Biochemist: The target is a chemoreceptor zinc-binding domain-containing protein from Bdellovibrio.

Target sequence: MKTNDIVLAHAKYKLSLRNFVENGSELQVPDEDLLFWLRDNKRSLSHLPAFQHLEKEHEAFCNYVSAVLTLVDAGQRSQARELIKSEMFVLLSEEIVSSIAVLERAAK

Starting minibinder: NMSKEEVKEKIEEYLELASNFFLEAIFSKAEILIELGEITPEEALKKLERIPTLAKKEIEKVLERVKNN

Structural biologist: All the structures and outcomes here come from computation, not from experimental measurement.

Biochemist: What does the binder swap S28N do? S28, in the first helix, only grazes target H53.

Structural biologist: The candidate ranks about level with the start, which stays the current lead. N28 brushes target H53 and K56, probably too lightly to matter.

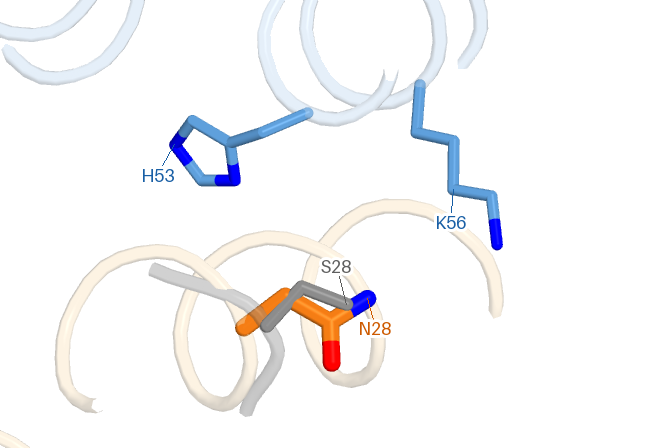
S28N beside target H53 and K56, with the old side chain gray, the new one orange and target residues blue. Only one of the repeated predictions is pictured each time, with dashes for its possible hydrogen bonds; some don't hold up in repeat predictions, and the text doesn't count them.

Biochemist: How about I11M with Y14D? Binder I11 rests on target A67, T70 and L71, and Y14 on S66 and A67.

Structural biologist: This pair ranks lower, and the model cannot place the binder reliably. Trading an aromatic ring for a short, charged side chain may uncover the patch around A67, though the methionine could also contribute.

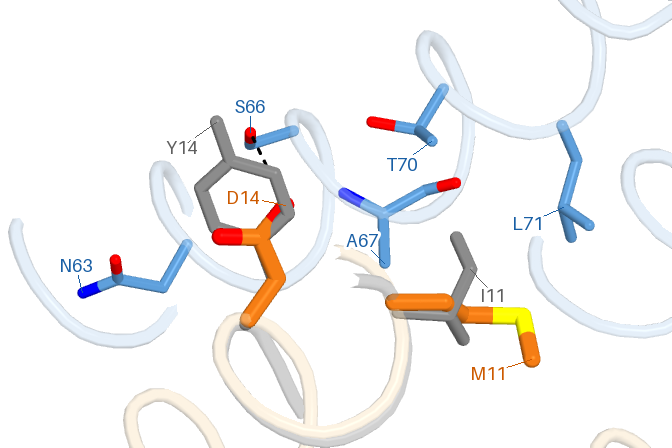
I11M and Y14D with target N63, S66, A67, T70 and L71.

Biochemist: And I32E? That binder isoleucine lies against target P49.

Structural biologist: The candidate is far more likely to bind, by the model, and becomes the current lead. E32 keeps the P49 contact and hydrogen-bonds to target H53, while binder L15 now reaches target L83. A polar side chain plausibly suits this end of the site.

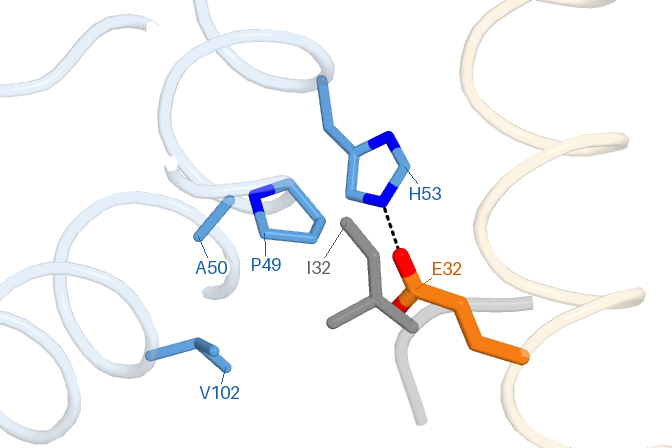
I32E with target P49, A50, H53 and V102.

Biochemist: What about L15D with K47E? Binder L15 sits against target Y64, A67 and L83, and K47, in the second helix, forms a salt bridge with target E95.

Structural biologist: Together they rank far lower, with no dependable binding arrangement. One puts a charge into a hydrophobic patch and the other sets an acid near an acid, so either could be responsible.

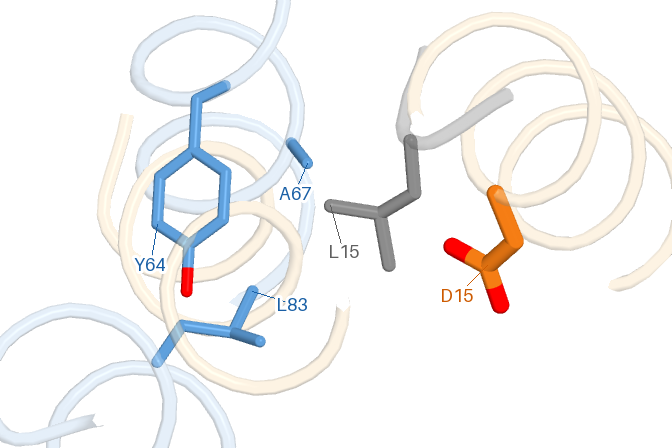
L15D with target Y64, A67 and L83, the variant overlaid on the earlier design's pose.

Biochemist: Binder A18 nestles among target A60, N63 and Y64. What happens with A18P?

Structural biologist: By the model, it is far less likely to bind, and its placement is uncertain. Proline lacks the backbone hydrogen that a helix needs, so it probably distorts a closely fitting stretch.

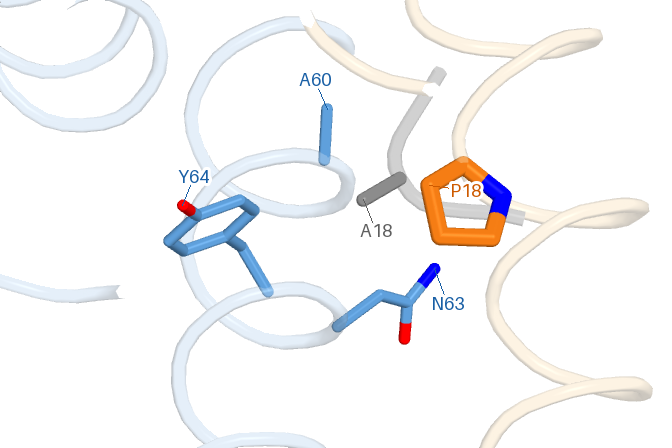
A18P with target A60, N63 and Y64.

Biochemist: Take A25E with K47G. Binder A25 touches target E57, and K47 pairs with target E95.

Structural biologist: That candidate ranks far lower, and no convincing complex emerges. Glutamate may crowd and repel E57, while glycine gives up the salt bridge and may loosen the helix.

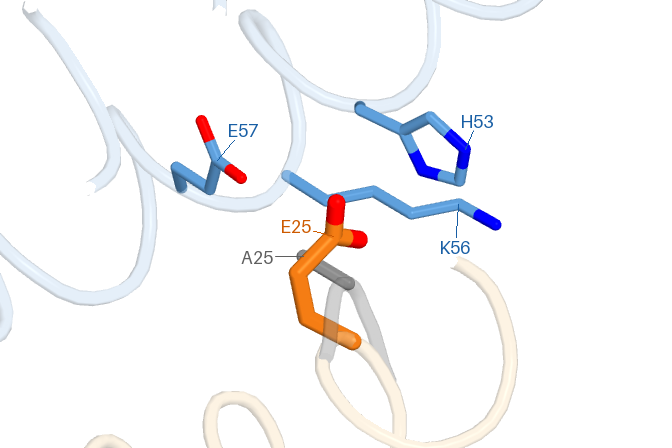
A25E with target H53, K56 and E57.

Biochemist: What of K10E, L15V and K29A? Binder K10 touches target T70, and L15 meets Y64, A67 and L83. Binder K29 lies on target H53, forms salt bridges with E57 and E95, and hydrogen-bonds to S99 and the E95 backbone.

Structural biologist: The trio ranks far lower, with no trustworthy position on the target. Alanine cannot sustain that polar network and valine has less reach than leucine, but I can't separate the swaps' effects.

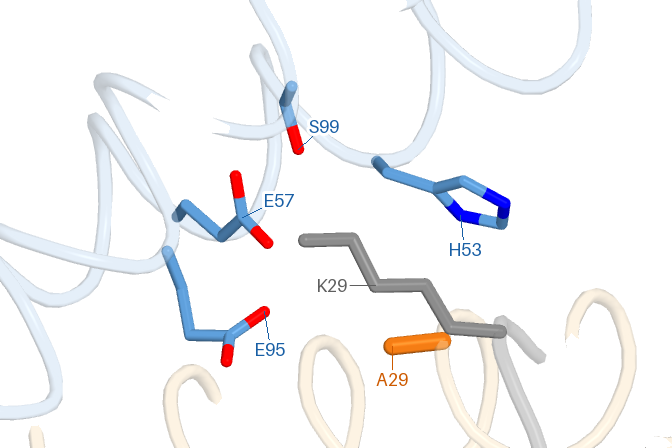
K29A with target H53, E57, E95 and S99, the variant overlaid on the earlier design's pose.

Biochemist: And I11L with L54E? Binder I11 contacts target A67, T70 and L71, while L54 leans on E87 and M88.

Structural biologist: They rank lower. L11 keeps the same partners, but E54 holds no lasting contact, perhaps because E87 repels it. Binder L15 also loses target L83, and binder V62 loses L71.

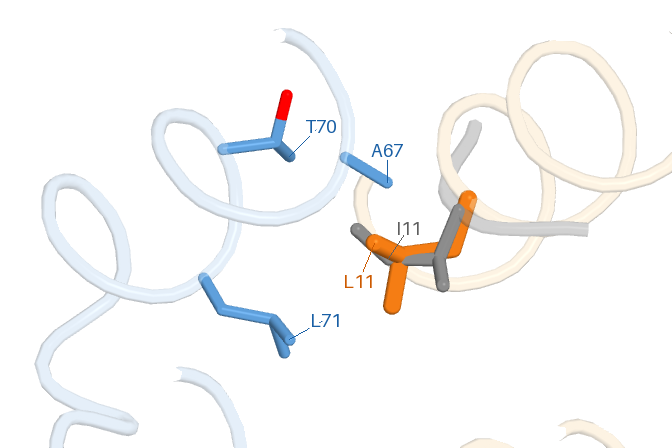
I11L with target A67, T70 and L71.

Biochemist: Consider Y14F, L15K and F21Y. Binder Y14 covers target S66 and A67, L15 meets Y64, A67 and L83, and F21 lies across K56, E59 and A60.

Structural biologist: This candidate is far less likely to bind, by the model. F14 keeps its partners, Y21 loses K56, and K15 merely skims A67. The second helix sheds contacts, although binder R50 gains target L91 and E94. I suspect the charged lysine in a hydrophobic spot, but it isn't tested alone.

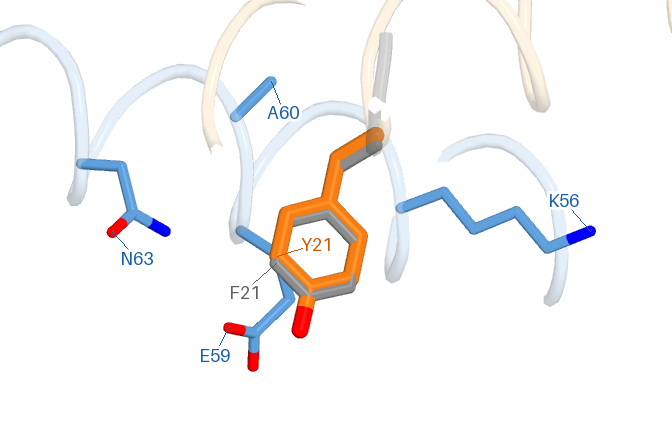
F21Y with target K56, E59, A60 and N63.

Biochemist: What does K29R do? The binder's lysine engages target H53, E57, E95 and S99.

Structural biologist: The ranking is essentially unchanged, so K29 stays. R29 keeps the salt bridges with E57 and E95 and hydrogen-bonds to S98 and S99, while binder R65 loses its bridge to target E82. Either long, positive side chain seems to serve.

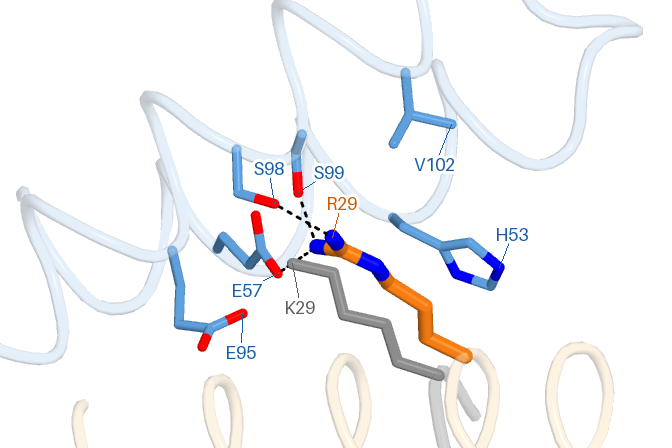
K29R with target H53, E57, E95, S98, S99 and V102.

Biochemist: How do V7A, L17Y and E24D fare? Binder V7 touches target A74, L17 touches N63, and E24 pairs with K56.

Structural biologist: They rank lower. Y17 and D24 keep those partners, but A7 hardly reaches T70 and A74. Binder I11 loses target A67 and L15 loses L83, so the first helix may sit less snugly.

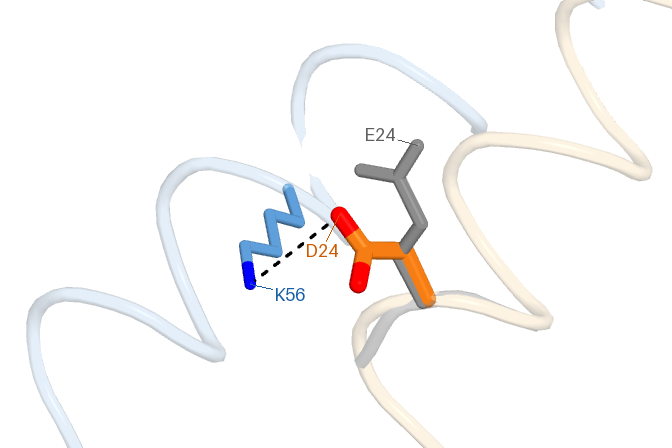
E24D with target K56.

Biochemist: And L17E alone, where the binder's leucine rests on target N63?

Structural biologist: It ranks higher and becomes the current lead. E17 still touches N63, and binder K29 loses its hydrogen bond to the target's E95 backbone, so the contacts don't explain the gain. Perhaps this spot prefers a polar residue.

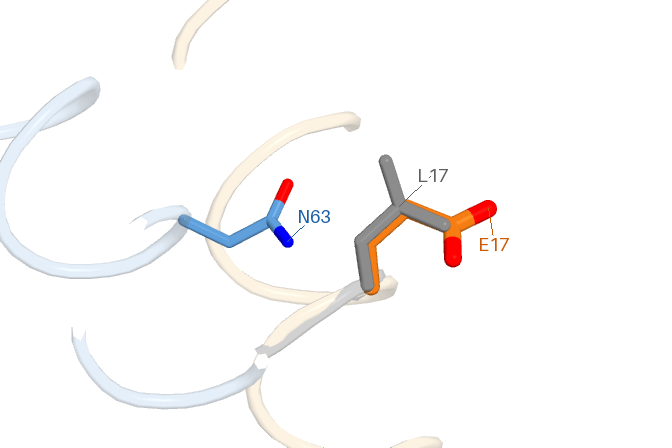
L17E with target N63.

Biochemist: What about E13T with A55W? Binder E13 has no regular target partner, and A55 touches target M88.

Structural biologist: The model finds this candidate more likely to bind, and both swaps carry forward. T13 also stays clear of the target, while W55 spans Y64 and M88. Filling that hydrophobic space is the likelier cause, though neighboring contacts shift and T13 could contribute.

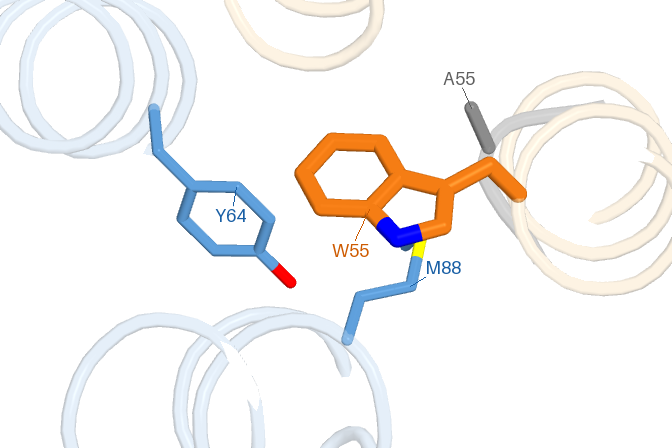
A55W with target Y64 and M88.

Biochemist: Take F22D, A25G and R65N. Binder F22 sits on target L91, L92 and E95, A25 touches E57, and R65 meets Q79 and pairs with E82.

Structural biologist: The candidate ranks far lower. D22 and N65 have no persistent partners, and G25 only grazes target H53. Losing both hydrophobic cover and a salt bridge probably outweighs the contacts gained elsewhere.

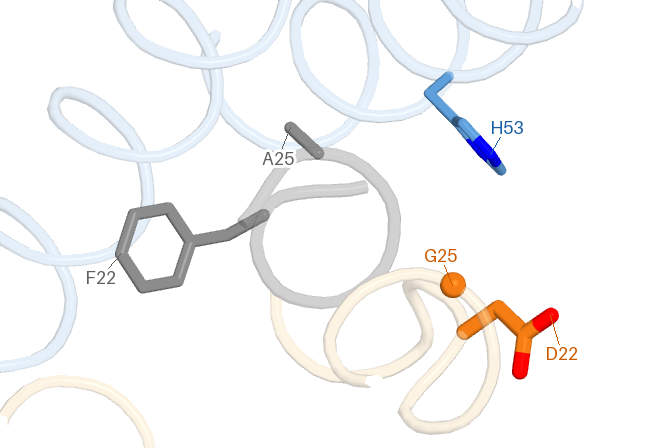
F22D and A25G with target H53, the old binder overlaid on the new pose.

Biochemist: And E32R, V62I and N69S? Binder E32 touches target P49 and hydrogen-bonds to H53, V62 touches L83, and N69, in the tail, hydrogen-bonds to the A74 backbone.

Structural biologist: This set ranks higher and becomes the current lead. R32 keeps P49 without the H53 bond, which therefore looks dispensable. I62 reaches Q79 as well as L83, and S69 hydrogen-bonds to Q76. Binder I59 and V66 gain target M88 and Q79, respectively, suggesting a better-seated second helix, though no single swap can take the credit.

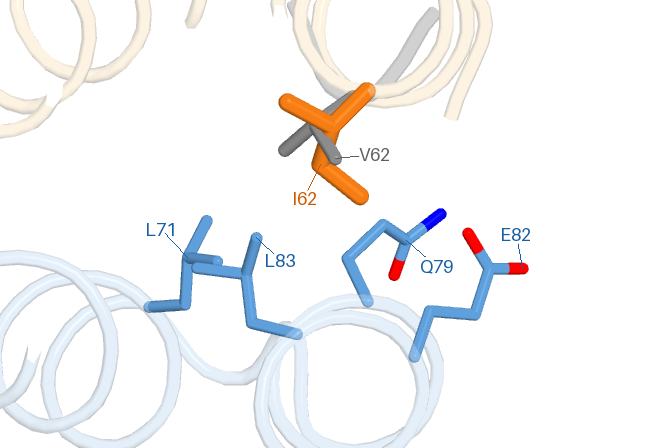
V62I with target L71, Q79, E82 and L83.

Biochemist: What about M2L, E17L and I62F? Binder M2 has no stable target contact, E17 touches target N63, and I62 meets Q79 and L83.

Structural biologist: They rank far lower. L2 stays away from the target and L17 still touches N63. F62 adds L71 and E82, but binder S69 loses its bond to Q76. The ring may be too bulky, and restoring L17 undoes an earlier gain.

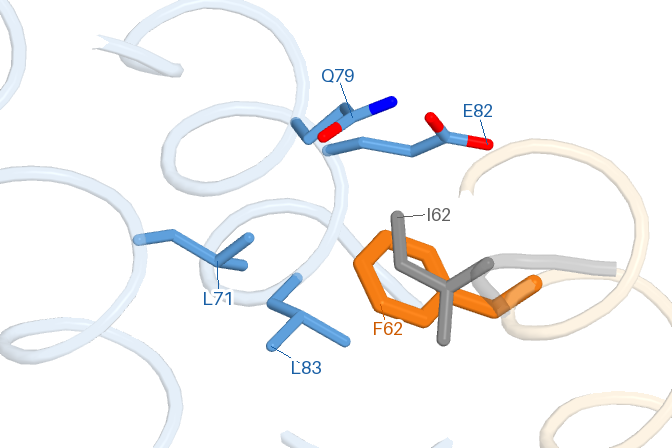
I62F with target L71, Q79, E82 and L83.

Biochemist: Which design comes out best overall?

Structural biologist: The one carrying E13T, L17E, I32R, A55W, V62I and N69S. It ranks far higher than the start, with a confidently predicted interface.

Final sequence: NMSKEEVKEKIETYLEEASNFFLEAIFSKAERLIELGEITPEEALKKLERIPTLWKKEIEKILERVKNS

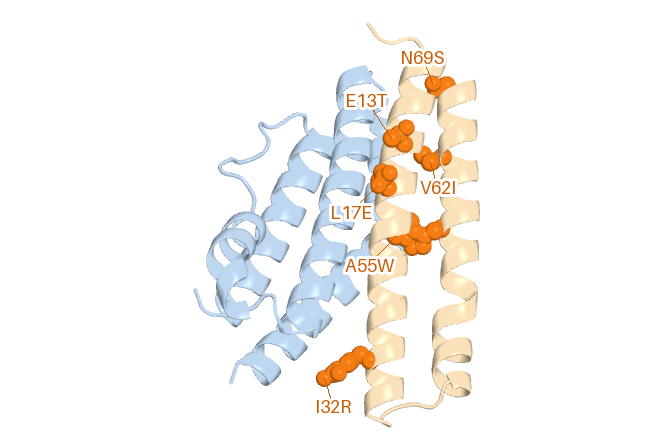
The whole final complex, with the target pale blue, the binder pale orange and side chains that differ from the start as orange spheres.

Biochemist: So what does this target want from a binder?

Structural biologist: The predictions favor hydrophobic or aromatic side chains at binder positions 11, 14, 15, 21 and 22, covering the target around A60, Y64, A67, L71, L91 and L92, with small alanines at 18 and 25. On the second helix, they favor tryptophan at 55 against target Y64 and M88, and isoleucine at 62 against L83.

Around that core, they favor lysine or arginine at binder position 29 for target E57 and E95, an acid at 24 for K56, and arginine at 65 for E82. Glutamate at 17 and a long, charged residue at 32 also fare well.

Avoid proline at binder position 18. Charges at 14, 15 or 22, acids facing target E57, E87 or E95, and phenylalanine at 62 also look unfavorable, though that evidence comes only from combined swaps.